# Designing a minibinder against a phage replisome organiser domain

The target is the N-terminal domain-containing phage replisome organiser protein from Eubacteriales, and the sequence used may cover just one domain. Its site combines a short strand near the N-terminus with neighbouring helices. The binder is a 66-residue miniprotein that presents a helix and a sheet.

Target sequence: MADLQWLKLSTNFFDNNKIKLLESEKDGDTIIRVWIQLLITAMKCNYQGRLSITEDKPMTADDISKIMGKSKKKIIKYLEKFEELKMIIIEDNFYKIKNWSKYQSADKLEEIRLQNCLR

Starting binder: DDDDDELLFLYIVVLRFKKSGDVESVRRLSDNRVRIRFSDGTELEIFARRDPKTGEAEAWIKFISQ

A model of the two together, with the target as the first chain:
Amino acid sequence: MADLQWLKLSTNFFDNNKIKLLESEKDGDTIIRVWIQLLITAMKCNYQGRLSITEDKPMTADDISKIMGKSKKKIIKYLEKFEELKMIIIEDNFYKIKNWSKYQSADKLEEIRLQNCLR
Amino acid sequence: DDDDDELLFLYIVVLRFKKSGDVESVRRLSDNRVRIRFSDGTELEIFARRDPKTGEAEAWIKFISQ
Repeated sequence: MADLQWLKLSTNFFDNNKIKLLESEKDGDTIIRVWIQLLITAMKCNYQGRLSITEDKPMTADDISKIMGKSKKKIIKYLEKFEELKMIIIEDNFYKIKNWSKYQSADKLEEIRLQNCLR
Repeated sequence: DDDDDELLFLYIVVLRFKKSGDVESVRRLSDNRVRIRFSDGTELEIFARRDPKTGEAEAWIKFISQ
């Protein structure tokens, strides 16, 4: 039971200034969707916010492109924007969600309660 | 208390995903539970509720593996 698969969005998620700046981009709605997908991917990886294939193998932009169903060019562009806004960093060749504790939105008990509610 | 705040928030979140222009279909599983299928074959599920501690609307999102 190590995998949190649900991401919680509160009503103030869209009030974040970095989110507002991304929304102002030409393809801002797509960028925000990719950001949410990236957060959920990092939760599934369960490696402290790192995007990993395994604990010792980082996800490349090509891997992320395949997972999200977006072109590699778009994924690289969005990752650069996230890094520019300091929403991600690169650590030991891993893309890593900065301030990852902020996104550990549900403890294990809360997710179990949610899964039981849905079942 | 305000009725249906979580359903309004669900609607807003669904609209944000639909603005990307690559939504193939939206399927309602219940009053507060929706699945969105994108043209690239990915699918996500959104569940809206009130936070039991604060009473505020929230949405929970996951991607469905195929």

Every structure and binding outcome here is computed, and none is measured. Each candidate is built on the current lead, the best design so far, and its swaps are kept only if it takes over that role. Swaps always refer to binder residues.

## The binder's third strand and its neighbours

The first candidate is Phe47Val, in the third strand, where phenylalanine rests against the target's Trp6, Leu114 and Leu118. Predicted binding is stronger, and this becomes the current lead. Valine keeps Trp6 and Leu118 but gives up Leu114, and binder Arg49 loses its salt bridge to target Glu110. Valine's preference for strands may outweigh these losses.

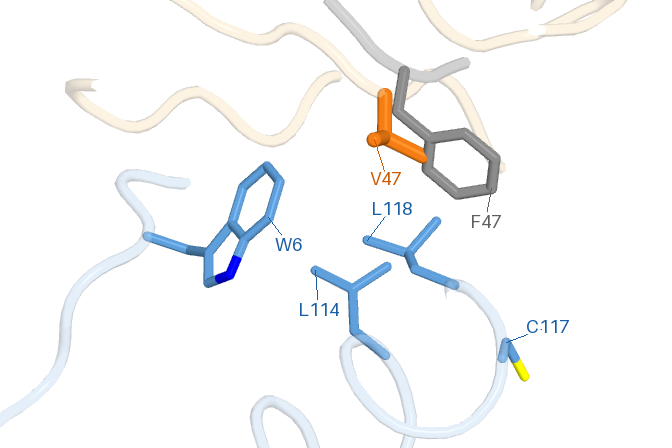
Phe47Val near target Trp6, Leu114 and Leu118, with the old side chain gray, the new one orange and target residues blue. In every panel, a dashed line is a polar contact in that particular model; the discussion ignores those that don't recur across predictions.

Leu44Trp replaces a leucine on the same strand that touches target Ile40. It ranks worse. The indole reaches target Arg33, Ile36 and Gln37, but both it and binder Ile61 now lack contact with Ile40, which may be the cost.

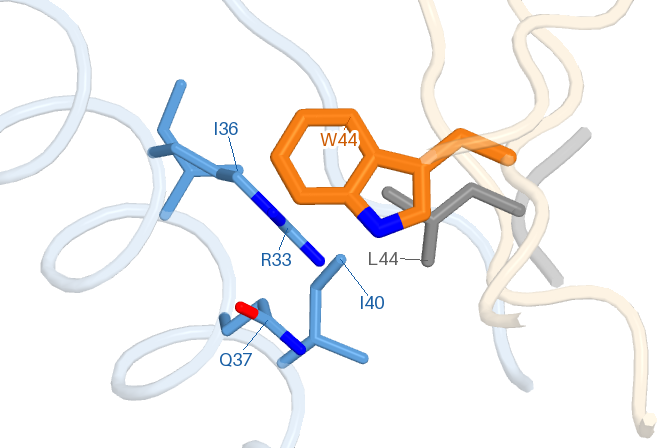
Leu44Trp with target Arg33, Ile36, Gln37 and Ile40.

Leu44Glu+Ala57Thr changes that leucine along with a fourth-strand alanine that grazes target Ser10 and Thr11. Predicted affinity falls sharply, and no reliable bound arrangement emerges. A charge beside hydrophobic Ile40 is a plausible cause, though the threonine could also contribute.

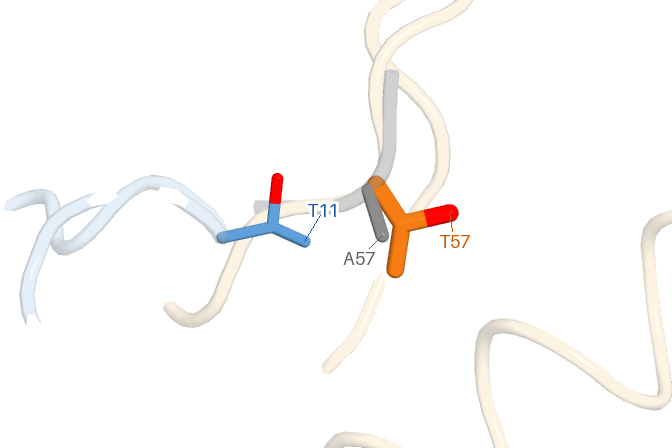
Ala57Thr beside target Thr11.

In Glu45Ile+Ala59Gly, the original glutamate lies against target Trp6, while the alanine's backbone hydrogen-bonds to target Leu9. The pair comes out behind in the prediction. Both contacts survive, but the binder shifts and its helix rearranges its contacts. Glycine may loosen the pairing strand, although neither swap is tested alone.

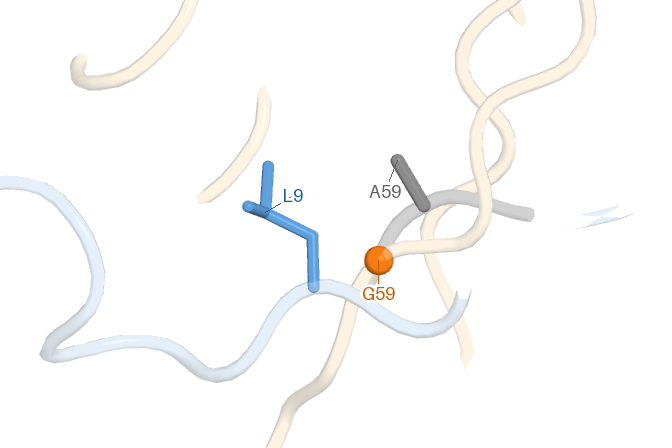
Ala59Gly beside target Leu9.

## Around the target's strand and central helix

Phe17Ile+Ile61Met alters a helix residue that covers target Arg33 and Ile36, and a fourth-strand residue that pairs with target Leu7 through the backbone and touches Leu9 and Ile40. The combination is predicted to be very damaging. Methionine retains those contacts, whereas Ile17 only brushes Ile36. Losing the aromatic cover may explain the result, but methionine cannot be cleared.

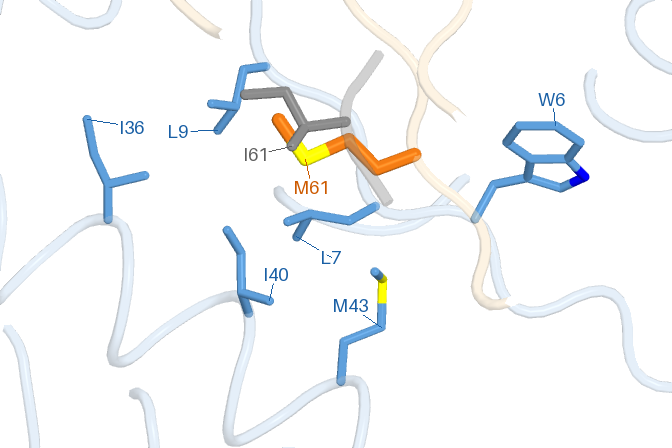
Ile61Met among target Leu7, Leu9, Ile36 and Ile40.

Leu44Tyr+Phe63Leu replaces the leucine against target Ile40 and a fourth-strand phenylalanine against target Ile40 and Lys44. Predicted affinity rises, and both swaps enter the current lead. Tyrosine keeps Ile40 while adding packing and hydrogen bonds with target Arg33 and Gln37; Leu63 makes only glancing contact. A ring with a polar tip seems suited to this mixed surface, though the credit belongs to the pair.

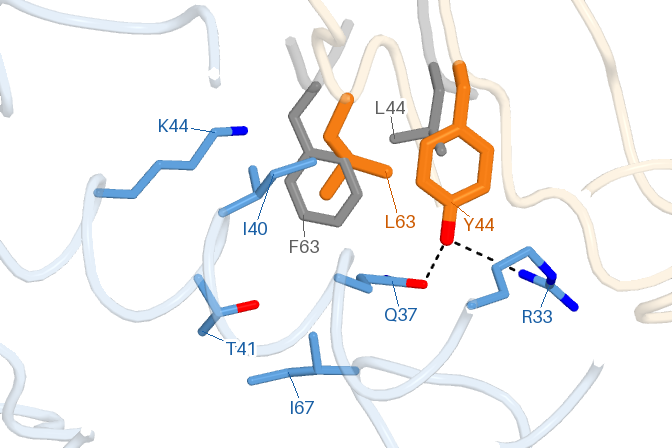
Leu44Tyr+Phe63Leu with target Arg33, Gln37, Ile40 and Lys44.

Next comes Ile61Phe, at the isoleucine that pairs with target Leu7 and meets Leu9 and Ile40. Predicted binding is weaker. The ring trades Ile40 for Ile36, binder Tyr44 loses its hydrogen bond to target Gln37, and binder Ser20 loses its backbone hydrogen bond to target Thr30. The extra bulk probably displaces nearby parts of the interface.

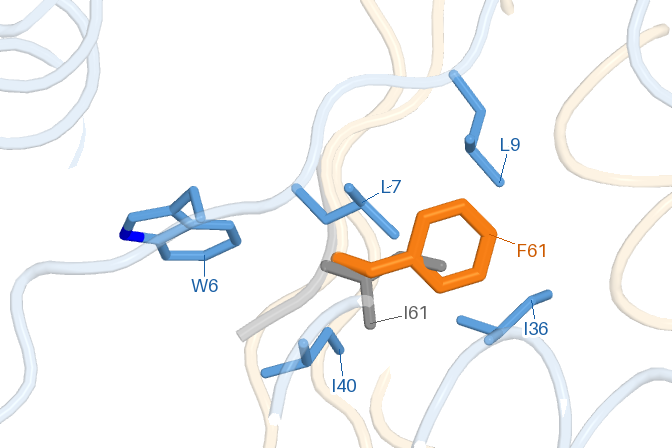
Ile61Phe among target Leu7, Leu9, Ile36 and Ile40.

Lys53Arg changes a loop residue with no lasting target contact. It is predicted to be tolerated, ranking about level, and is not kept. Arginine also finds no steady partner, as might be expected for a like-charged swap off the interface.

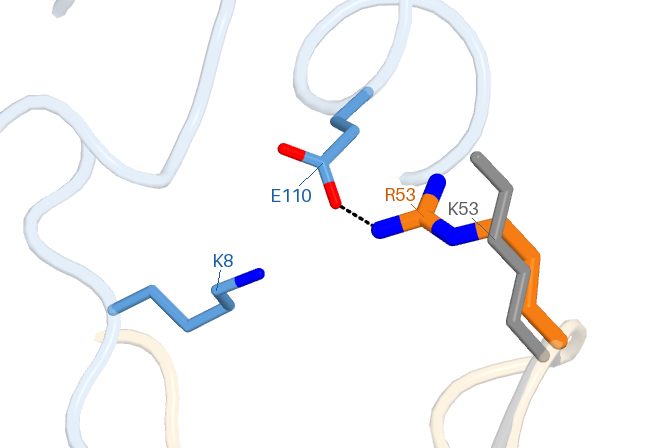
Lys53Arg with target Lys8 and Glu110.

Arg16Lys+Ile61Phe combines the ring at the Leu9 and Ile40 contact with a change to the helix arginine, which lies on target Phe14 and forms a salt bridge with Glu23. This candidate ranks worse. Lysine preserves both interactions, while Phe61 again turns to Ile36 and the Ser20 bond to target Thr30 disappears. The resemblance to Ile61Phe alone points to the ring.

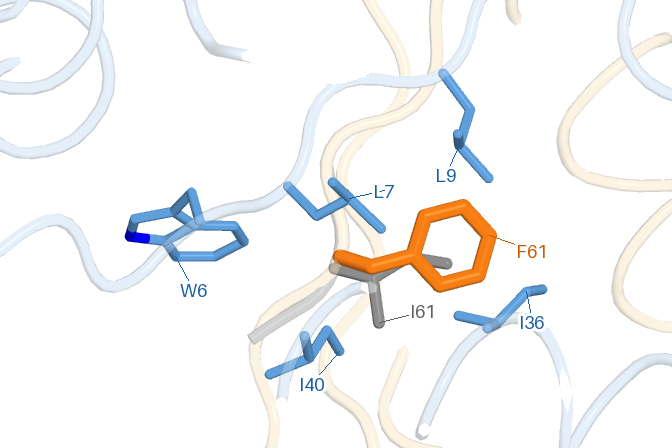
Ile61Phe with target Leu9, Ile36 and Ile40.

Trp60Phe+Ile61Phe changes the same isoleucine and the adjacent tryptophan, which spans target Trp6, Lys8, Ala106, Glu110 and Leu114. Predicted binding is far weaker, and the model cannot place the binder with confidence. Altering both faces of the pairing strand may be more than it can absorb.

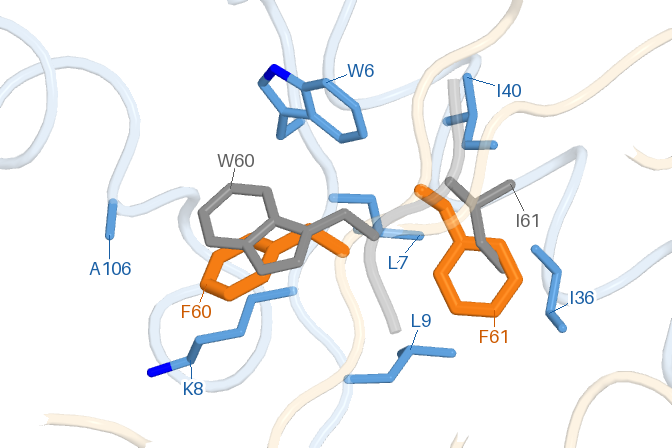
Trp60Phe+Ile61Phe with target Trp6, Lys8, Leu9, Ile36 and Ala106.

Arg16Lys+Trp60Phe pairs the swap facing target Phe14 and Glu23 with the one at that wide-reaching tryptophan. The prediction is essentially unchanged, so the current lead stays. Lysine holds the salt bridge, but Phe60 reaches only target Trp6 and Lys8. New contacts from binder Lys62, Leu63 and Gln66 may compensate.

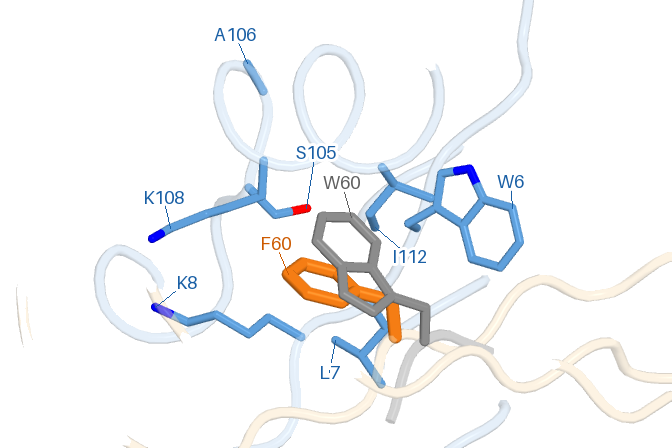
Trp60Phe with target Trp6, Lys8 and Ala106.

Tyr44Trp+Lys62Arg replaces the tyrosine bonded to target Arg33 and Gln37, and a fourth-strand lysine that hydrogen-bonds to target Gln5 and touches Trp6. It is predicted to be advantageous and becomes the current lead. Trp44 lies across target Arg33, Ile36 and Gln37, and Arg62 keeps the Gln5 bond. Salt bridges appear from binder Asp40 to target Arg33 and Lys70, and from binder Glu58 to target Lys8. Since Trp44 ranked worse earlier, its value may depend on Leu63 or Arg62, or the arginine may supply the gain.

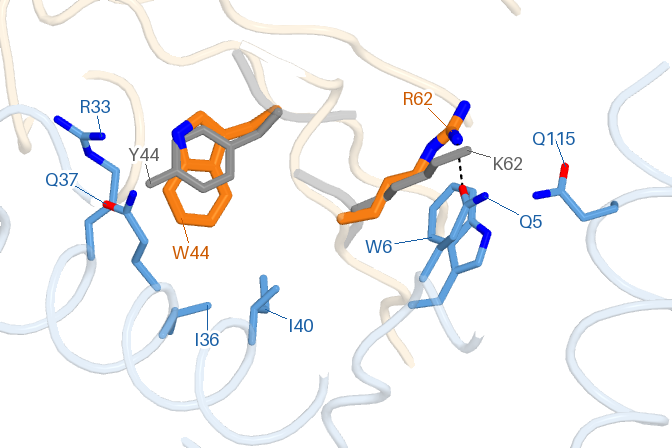
Tyr44Trp+Lys62Arg with target Gln5, Trp6, Arg33, Ile36 and Gln37.

## The binder's helix, loop and pairing strand

Asp22Glu lengthens a loop residue that has no steady contact in the current lead. Predicted affinity falls steeply. Glutamate forms salt bridges with target Arg33 and Lys70, but binder Ser20 loses its hydrogen bonds to target Thr30 and Arg33. The new pairing may draw Arg33 out of a better arrangement.

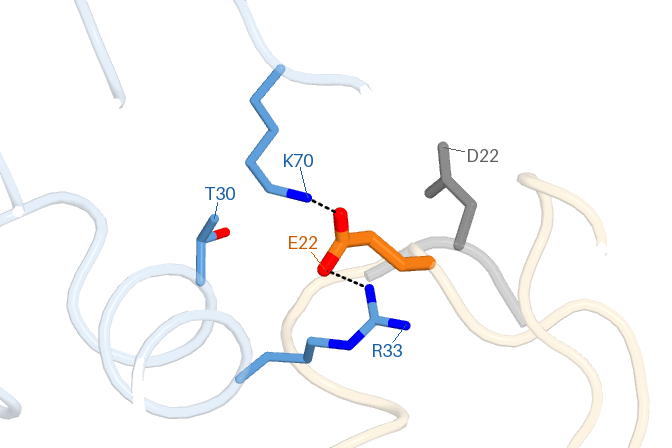
Asp22Glu with target Thr30, Arg33 and Lys70.

Arg16Glu+Ile61Asp puts acids in place of the arginine paired with target Glu23 and the isoleucine now against target Leu9 and Ile36. It ranks far worse, with no dependable pose. Charge repulsion at Glu23 and a carboxylate in a hydrophobic patch are both likely penalties.

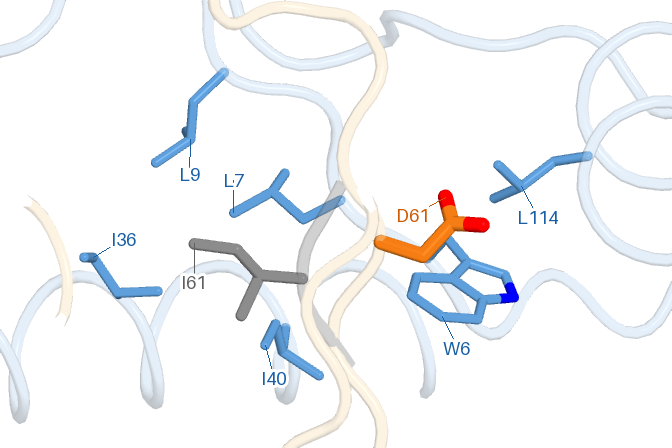
Ile61Asp, laid onto the earlier design's pose, with target Leu7, Leu9, Ile36 and Ile40.

Trp60Phe is then tried alone, where the tryptophan touches target Trp6, Lys8, Ala106, Glu110, Glu111 and Leu114. It comes out far behind in the prediction. Phenylalanine keeps just Trp6, Lys8 and Leu114, and binder Ser20 loses its hydrogen bonds. The same swap was tolerated alongside Arg16Lys in an earlier lead, so the need for the larger ring appears to depend on context.

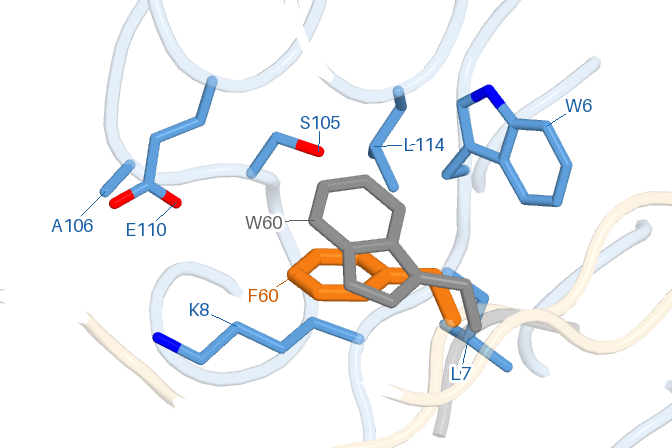
Trp60Phe with target Trp6, Lys8, Ala106, Glu110 and Leu114.

Lys19Arg changes a helix lysine that rests against target Asp29. The swap is predicted to be strongly damaging. Arginine gains a salt bridge to Asp29 and binder Asp22 gains one to target Arg33, yet Ser20 again lets go of target Thr30 and Arg33. The close fit at this end of the helix seems to matter more than added charge pairs.

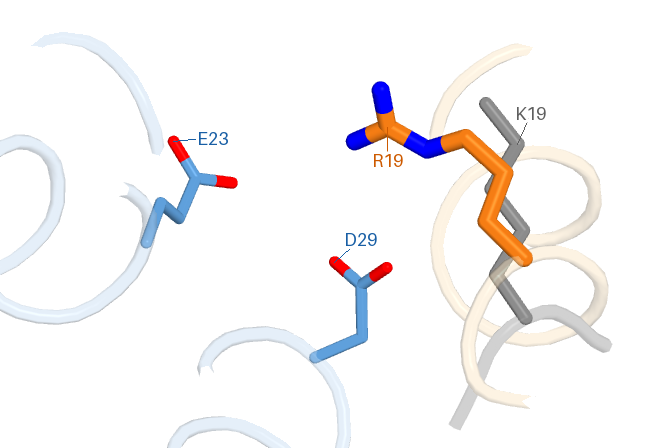
Lys19Arg with target Glu23 and Asp29.

Ile61Phe returns on this lead, where isoleucine pairs with target Leu7 and touches Leu9 and Ile36. Predicted binding is much weaker. The ring adds target Ile40, but Ser20's hydrogen bonds and the bridge from binder Asp40 to target Lys70 are lost, again suggesting that bulk here disturbs the fit elsewhere.

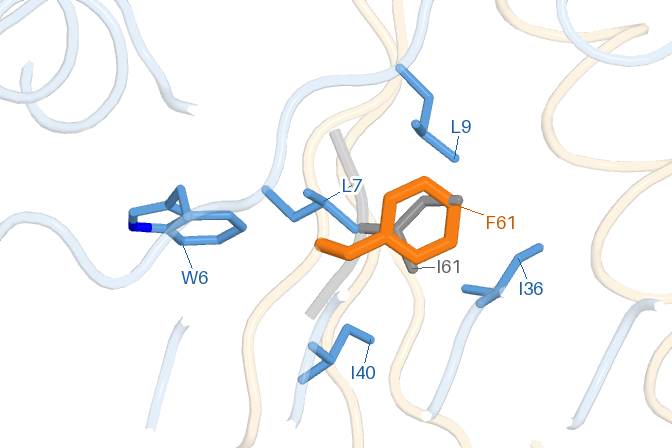
Ile61Phe among target Leu7, Leu9, Ile36 and Ile40.

## What the target wants

The best design carries Leu44Trp+Phe47Val+Lys62Arg+Phe63Leu relative to the start. It ranks far better than the starting binder, and its interface is predicted with confidence.

Final binder: DDDDDELLFLYIVVLRFKKSGDVESVRRLSDNRVRIRFSDGTEWEIVARRDPKTGEAEAWIRLISQ

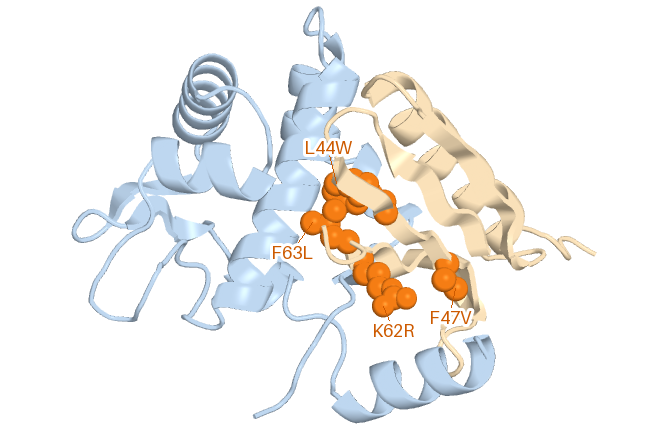
The whole final complex, with the target pale blue, the binder pale orange and side chains that differ from the start as orange spheres.

The predictions favor a binder strand whose Ala59 and Ile61 pair with the backbone of target Leu9 and Leu7. Isoleucine is preferred at 61, where every candidate with a replacement ranks worse. Tryptophan is the safer choice at 60, bridging the target's strand and C-terminal helix, and compact valine suits 47 beside target Trp6 and Leu118. At 44, an aromatic ring over target Arg33 and Gln37 is favored in company with Leu63, with tryptophan accompanied by Arg62.

On the binder's helix, the best models keep Phe17 against target Arg33 and Ile36, a positive residue at 16 facing target Glu23, and Lys19 and Ser20 close to target Asp29, Thr30 and Arg33. The predictions argue against extra bulk at 61, probably against acids at 16, 44 and 61, and against longer side chains at 19 and 22, whose new salt bridges come with the loss of Ser20's hydrogen bonds.